Side-chain swaps in an antibody Fv against a Micromonospora acyl carrier protein

The target was an acyl carrier protein from Micromonospora, one of a family of small proteins that carry intermediates in fatty acid and polyketide synthesis. Its site was a mostly helical surface, with hydrophobic side chains flanked by acidic and other polar ones.

Target sequence: MTDNTRWPPGFEALLRRYLTIDEGAELTPEMALAEHGLDSMATVSLLLDLESEYAVTIPDDRLMDFVTTDVGGLWKMLADAGATPSVARDGGGMSR

Starting Fv: VH: QVQLQESGPGLVKPSETLSLTCTVSGYSITSGLGWNWIRQPFGKGLEWMGYISFNGRTDFNPSLKNRVTISRDTSKNQFSLKLSSVTAADTAVYYCARAEPFAILDYWGQGTTVTVSS VL: DIQMTQSPSSLSASVGDRVTITCRASQDGYTLINWYQQKPGKAPKLLIYYNSNLQSGVPSRFSGSGSGTDYTFTISSLQPEDIATYFCQQAGYGFITFGGGTKLEIK

Predicted structure:
């Protein structure tokens, strides 16, 4: 199973800065953000970093979903706003 | 119901350290959310001082960060503020407050007045 | 650093009037605004969160709107019990900033 198509590696690295996930544990789509260490101030910073990283704006009416979602839902929310997975640049020159 | 209550001395001498404690009931400060200190000088606006998260992470207002410490006693469900080297400008009402995600301050203590005076 | 410029600093209006208070953020960008009411001698009370969402138990005459750098708080029909100071608050860029407040009085 190639998990690279559901979210890019940079998304996972960014999330690990804000969530409490055991070192070495796999990040799964079902992990609820609230259950993995996302505090009230971290929520703001995570949102801003994701919007900056993927050059998207999450609509105000989706912010309740941001608070209550899991990792998979968060990526879907970004993708719905226009975020795209990155492609490996040094591995073979793939492009869409 | 979630309740927050500030306690501590109402009078502090210049150059000393102001020390306040917030006692939380109805919610464990280690279960989630952010635990904040806000102050309001007499007749003035609100100033956020800093917070401690449920996992012990702290952050502070840049204008105060050299003087502010926030800590907690999880066995008593309390979090505390220390503000060093106080002057008359630190005279204010001090509030503790709980922050929901996106820093929504949904529960506040009633406030405690601290006067800095010789 | 984001500063919140709240205006007006004070306002006098009659019962039944529509009251509007504004907050302007110093930076363009994503900003979530919460609004608080503070009655004399009391702690602030949350009224509006996420720009436009009414907190449970808050009367429907209170509302919020705005985007970008400009945000508005409205009381559609002023009541005597609405005498208070109102504050906007944002939490963008990792810390909390309040507006300077608007003292609302009834003529």

No binding experiment was done, and all structures and outcomes here are a model's predictions. Residues are numbered sequentially along each chain, without an antibody numbering scheme.

In the starting model, heavy-chain CDR-H2 lay against target G37, D39 and M41, while heavy-chain F102 in CDR-H3 met a largely hydrophobic patch of target T43, V44, L47, L63, F66 and V67. The light chain reached target M41, V44, L48, D60 and L63. Each round applied swaps to the working design, the best one so far, and was judged against it.

Round 1 tried heavy-chain S53->N / light-chain A91->Y, and computed binding went down sharply. The CDR-H2 serine had hydrogen-bonded to target D39, and the CDR-L3 alanine had rested on target V44. Both replacements were larger and may have crowded the interface, but the variant could not be placed reliably. It was dropped.

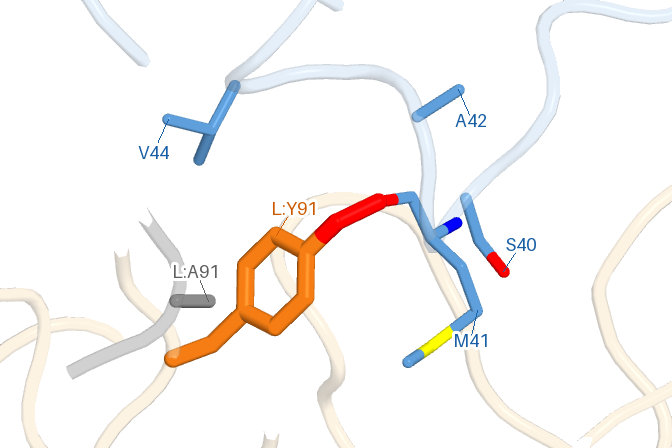
Light-chain A91->Y near target S40, M41 and V44, with the old side chain gray, the new one orange and the target's residues blue. Dashes in these pictures mark polar contacts in a single prediction; only those that persist from model to model count as bonds in the text.

In round 2, heavy-chain E100->N / F102->M scored far below the working design and gave no dependable structure. The glutamate had only grazed target S40, whereas the phenylalanine had covered the hydrophobic patch and made a backbone hydrogen bond to S40. Flexible methionine may have filled that space poorly, though either swap could have been responsible.

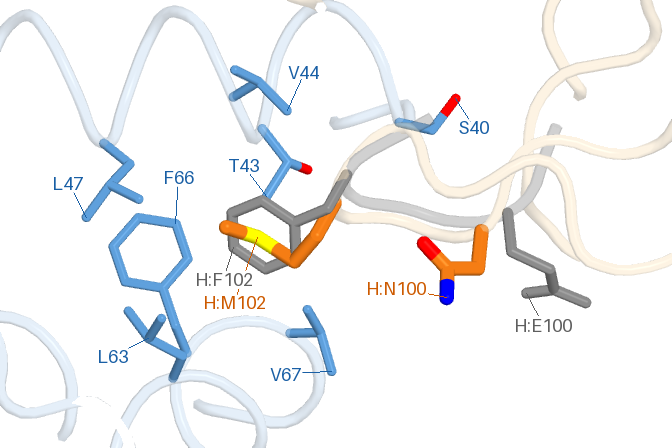
Heavy-chain E100->N / F102->M beside target S40, T43, V44, L47, L63, F66 and V67.

Heavy-chain Y51->V / light-chain Y93->I, in round 3, was predicted to be very harmful. The first tyrosine had lain against target D39 and M41, the second against target L48. Shorter, branched side chains probably could not span those distances, although no trustworthy complex emerged to confirm it.

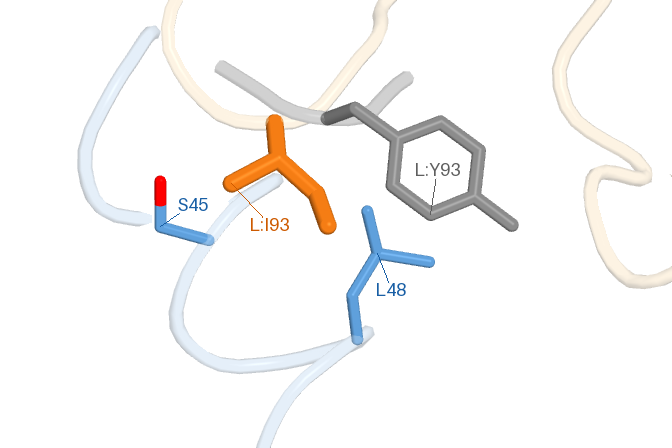
Light-chain Y93->I with target S45 and L48.

Round 4, heavy-chain A99->G / A103->G, came out far behind in the prediction, with the binding geometry unresolved. The backbone of heavy-chain A99 had hydrogen-bonded to target S40, and A103 had only brushed target S40 and V44. Glycine can make the same backbone bonds, so a floppier CDR-H3 was a plausible cause.

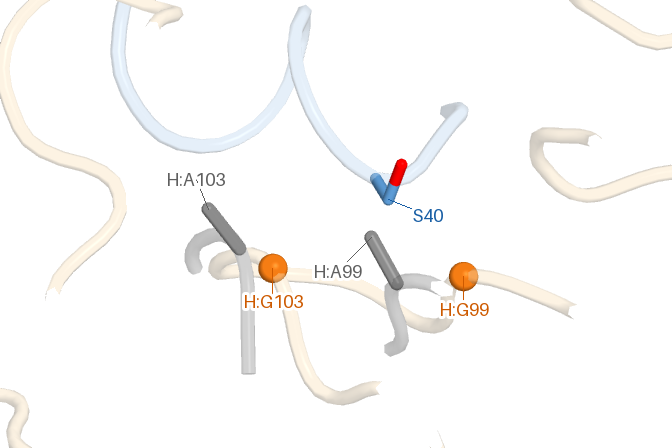
Heavy-chain A99->G / A103->G around target S40.

With light-chain Y30->F / Y93->M / I96->A in round 5, the Fv was predicted to bind more weakly. Phenylalanine preserved the CDR-L1 contact with target L48. In CDR-L3, methionine left L48 and scarcely reached target S45, while alanine kept little of isoleucine's contact with target M41. This thinner hydrophobic cover probably explained the loss, and the starting Fv remained the working design.

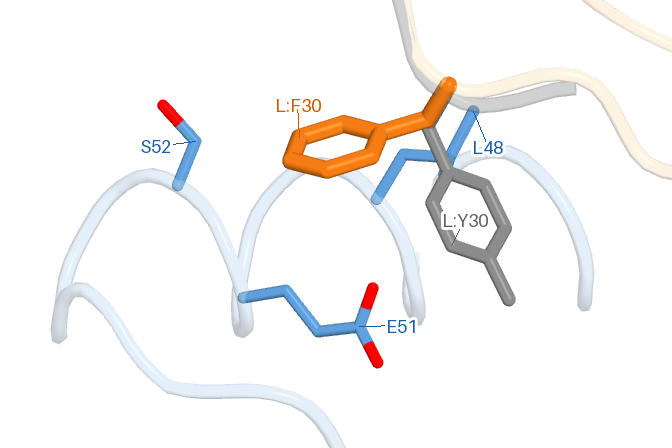
Light-chain Y30->F near target L48, E51 and S52, with the old binder laid onto the new pose.

Round 6 tried light-chain T31->H / G94->N, and computed binding went up. The CDR-L1 threonine had made no lasting contact, but histidine hydrogen-bonded to target E51 and lay against E51 and T57. Neighbouring light-chain L32 shifted from target L63 to V44 and L47, and the heavy-chain F102 backbone gained a bond to target T43. Light-chain position 94 only skimmed target M41 and S45 before and after, so histidine, a donor suited to an acidic partner, was the likelier contributor. Both swaps were kept.

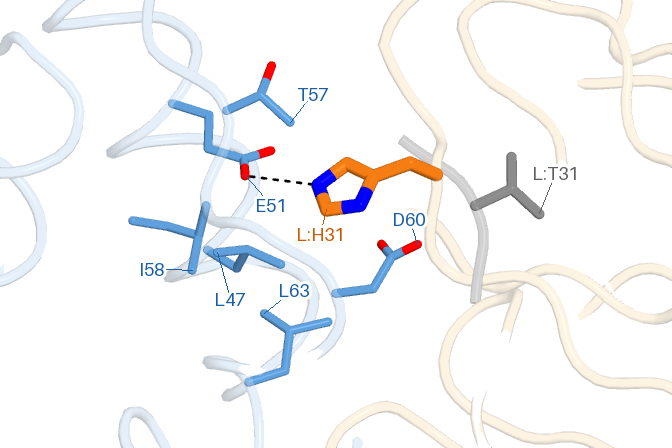
Light-chain T31->H among target L47, E51, T57 and L63.

In round 7, heavy-chain E100->S / P101->Q was predicted to be harmless but of no clear benefit, and was not adopted. Serine stayed as marginal to target S40 as glutamate had been. Glutamine retained proline's contact with target V67 but lost T43. These CDR-H3 positions appeared to tolerate some variation.

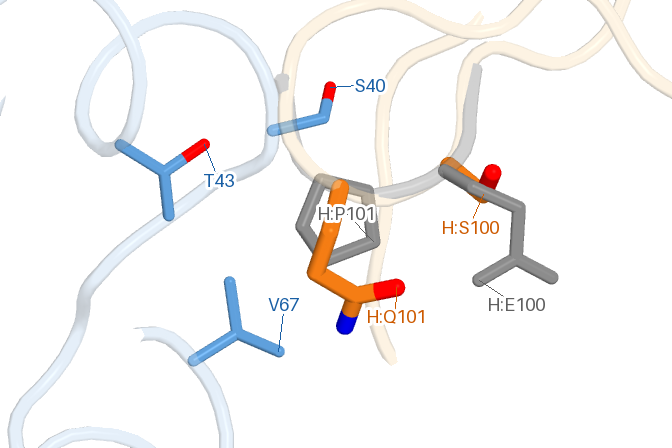
Heavy-chain E100->S / P101->Q with target S40, T43 and V67.

Heavy-chain A99->G / light-chain Y93->W scored far below the working design in round 8, leaving no credible complex. The alanine backbone had bonded to target S40. The tyrosine by now lay along target S45, L48 and D49 and hydrogen-bonded to D49. Bulkier tryptophan lacks its hydroxyl, and glycine may again have loosened CDR-H3.

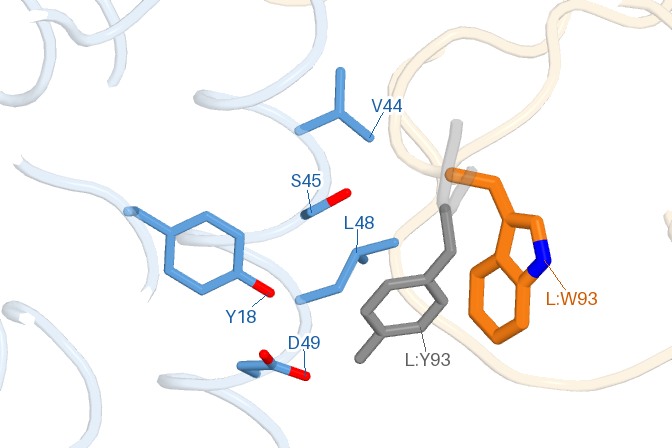
Light-chain Y93->W laid onto the earlier design's pose, near target S45, L48 and D49.

Round 9 combined heavy-chain G34->M / heavy-chain F102->Y / light-chain F95->I and was predicted to bind much more weakly. The CDR-H1 glycine had made a backbone bond to target S40, heavy-chain F102 had occupied the hydrophobic patch, and light-chain F95 had hardly met target M41. With no reliable structure, crowding near S40 and burial of the new hydroxyl were only possible explanations.

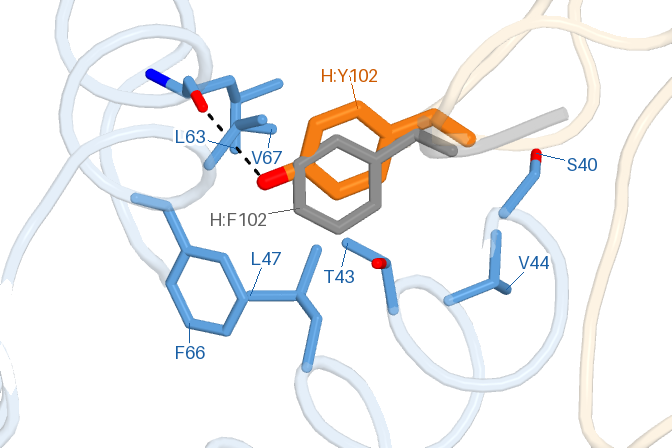
Heavy-chain F102->Y facing target T43, V44, L47, L63, F66 and V67.

Light-chain Y50->H / A91->L came out behind in the prediction for round 10. Histidine gave up the CDR-L2 tyrosine's hydrophobic contacts with target L63 and M64. Leucine added target M41 to alanine's contact with V44, but the bonds from light-chain H31 to target E51 and heavy-chain F102 to target T43 disappeared. The extra bulk may have displaced nearby loops.

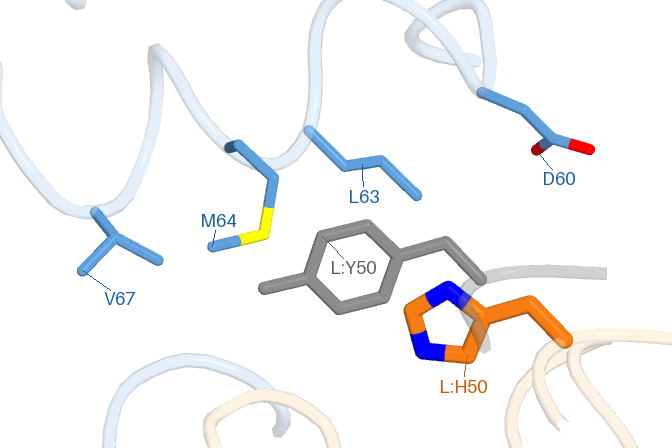
Light-chain Y50->H beside target D60, L63, M64 and V67.

In round 11, light-chain H31->T / F95->P sent computed binding steeply down, and the Fv found no settled placement. Restoring threonine removed the histidine that had engaged target E51 and T57. The phenylalanine had barely reached target M41, but proline could have distorted CDR-L3, so this was no clean test of the histidine.

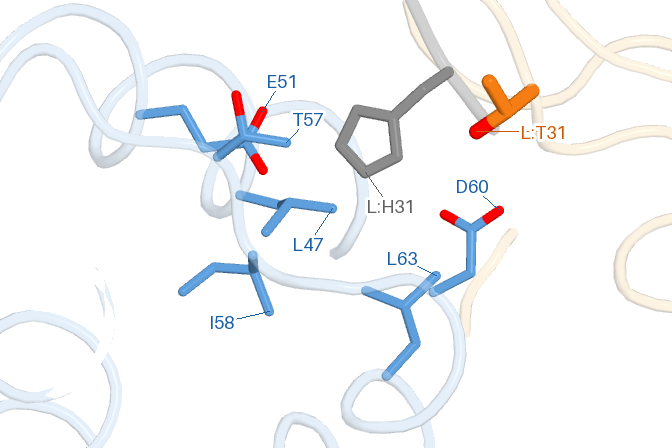
Light-chain H31->T among target L47, E51, T57 and L63.

Round 12, heavy-chain A99->K / light-chain Y30->H, was predicted to be severely harmful. The alanine had bonded through its backbone to target S40, and the tyrosine had covered target L48. The new contacts were uncertain, but a long, charged lysine may not have fitted, and histidine would be a more polar partner for leucine. The round 6 design stayed in place.

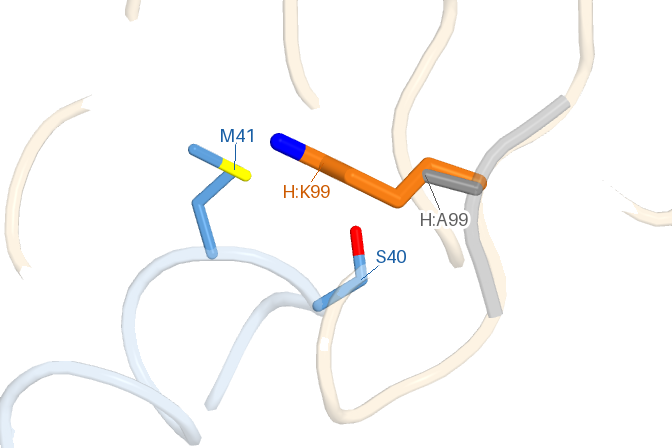
Heavy-chain A99->K laid onto the earlier design's pose, near target S40 and M41.

Heavy-chain F54->Y / P101->L scored above the working design in round 13. Tyrosine kept the ring contacts with target G37 and D39 and added a hydrogen bond to the G37 backbone. Leucine kept proline's contacts with target T43 and V67 and also reached D39. A backbone bond to target S40 passed from heavy-chain A99 to A103, and light-chain Y50 bonded to the target I58 backbone. Either swap could have helped by extending an existing fit, and both were carried forward.

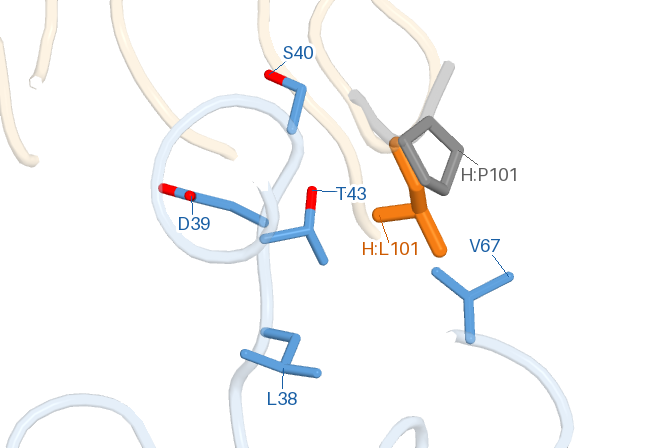
Heavy-chain P101->L with target D39, S40, T43 and V67.

With light-chain Y30->I / A91->V in round 14, the Fv was predicted to bind far more weakly. Both side chains actually touched more of the target: isoleucine added V44 and L47 to L48, and valine added M41 to V44. However, heavy-chain F102 lost its backbone bonds to target S40 and T43. As in round 10, local gains seemed to come at the expense of CDR-H3 seating, and the pair was discarded.

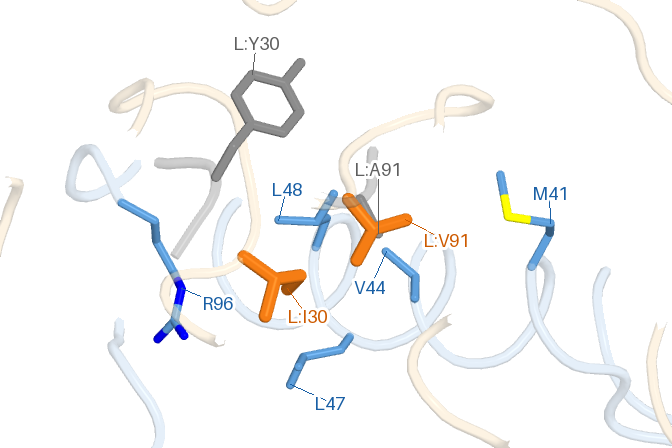
Light-chain Y30->I / A91->V near target M41, V44, L47 and L48.

Round 15 combined heavy-chain D59->Y / heavy-chain F102->L / light-chain F95->L and came out ahead in the prediction. The CDR-H2 aspartate had lacked a stable contact, whereas tyrosine hydrogen-bonded to target D39 and leaned on M41. Removing a negative charge near D39 may also have helped. Heavy-chain Y51 gained bonds to the target S40 and M41 backbones.

Heavy-chain L102 covered the whole hydrophobic patch, so an aromatic ring appeared unnecessary there. It kept the backbone bond to target T43, although it and heavy-chain A103 lost theirs to S40. Light-chain position 95 remained peripheral to target M41. All three swaps entered the working design, their separate effects unknown.

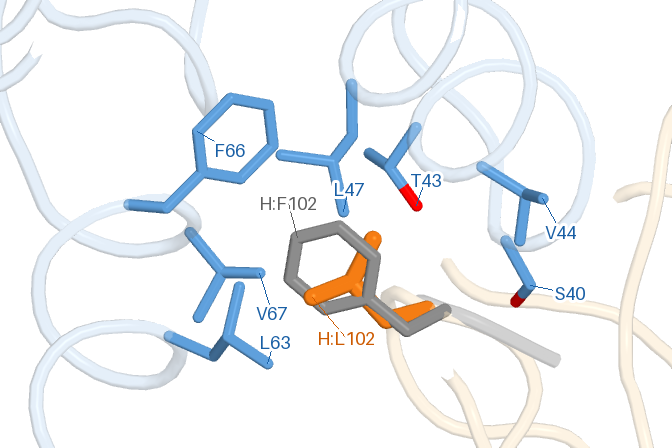
Heavy-chain F102->L facing target T43, V44, L47, L63, F66 and V67.

In round 16, heavy-chain A103->T / light-chain A91->K scored far lower and yielded no convincing complex. The heavy-chain alanine had lightly touched target S40 and V44, and the light-chain alanine had sat against V44. Both sites may have lacked room, and lysine would have brought a charge onto a nonpolar surface.

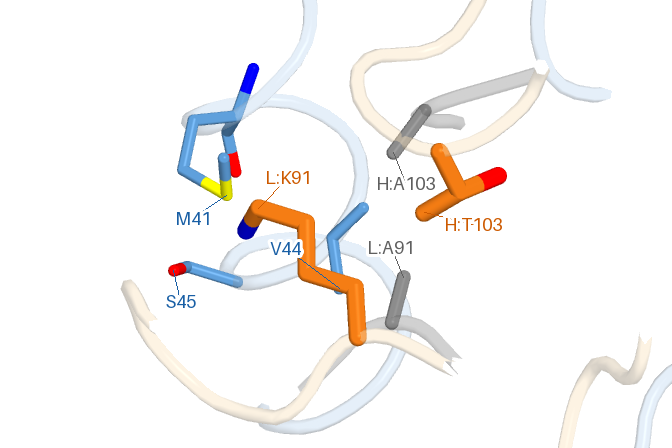
Heavy-chain A103->T / light-chain A91->K laid onto the earlier design's pose, near target M41, V44 and S45.

Heavy-chain Y51->V / light-chain A91->D was predicted to be strongly harmful in round 17. The tyrosine had hydrogen-bonded to target D39 and the S40 and M41 backbones, which a valine side chain cannot do. Aspartate was also an unlikely substitute for alanine against target V44. These remained inferences, since the variant's placement was unreliable.

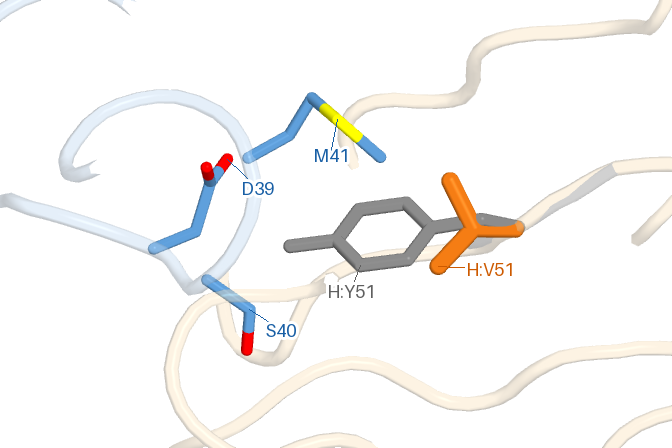
Heavy-chain Y51->V laid onto the earlier design's pose, near target D39, S40 and M41.

Round 18 tried light-chain S52->V / L95->K, and computed binding went far down. Valine lost the CDR-L2 serine's hydrogen bond to target D60, while lysine, like leucine, only grazed target M41. Light-chain N94 gained a bond to target S45, but heavy-chain L102 lost its bond to target T43 and its contact with L63. The missing hydroxyl or the new charge may have shifted the Fv, and neither swap was kept.

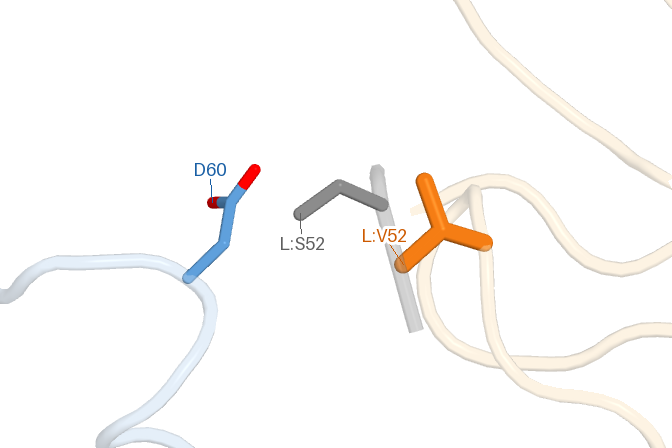
Light-chain S52->V beside target D60.

The best design was that of round 15, predicted to bind far more tightly than the start. It carried heavy-chain F54->Y / D59->Y / P101->L / F102->L and light-chain T31->H / G94->N / F95->L.

Final Fv: VH: QVQLQESGPGLVKPSETLSLTCTVSGYSITSGLGWNWIRQPFGKGLEWMGYISYNGRTYFNPSLKNRVTISRDTSKNQFSLKLSSVTAADTAVYYCARAELLAILDYWGQGTTVTVSS VL: DIQMTQSPSSLSASVGDRVTITCRASQDGYHLINWYQQKPGKAPKLLIYYNSNLQSGVPSRFSGSGSGTDYTFTISSLQPEDIATYFCQQAGYNLITFGGGTKLEIK

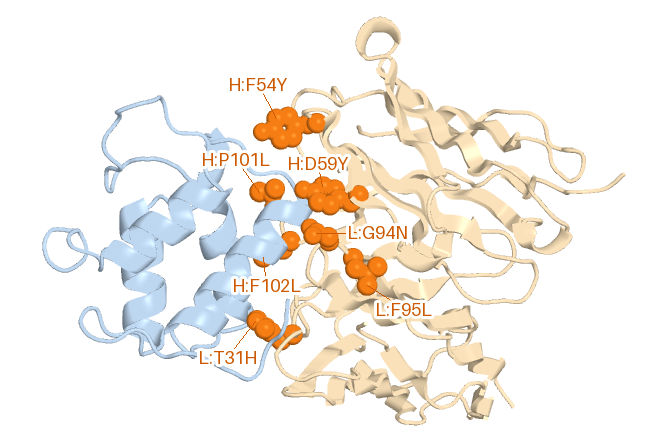
The final complex, with the target pale blue, the binder pale orange and side chains that differ from the start as orange spheres.

The predictions favored a hydrophobic centre surrounded by hydrogen-bonding side chains. Leucines at heavy-chain 101 and 102 covered the patch around target T43, L47, L63 and V67. Tyrosines at heavy-chain 51, 54 and 59, with S53, surrounded target D39, while heavy-chain backbone groups held target S40. On the light chain, Y30, Y50 and I96 covered target L48, L63 and M41 respectively, and the donors H31, S52 and Y93 met acidic target E51, D60 and D49.

The predictions disfavored enlarging light-chain A91, replacing heavy-chain A99 or A103, trading heavy-chain Y51 or light-chain Y93 for residues without a hydroxyl, and adding charge near target M41 and V44. Because every swap was tested alongside others, these were recurring patterns rather than isolated effects. Overall, the model preferred new polar contacts at the rim that left CDR-H3 seated against target S40 and T43.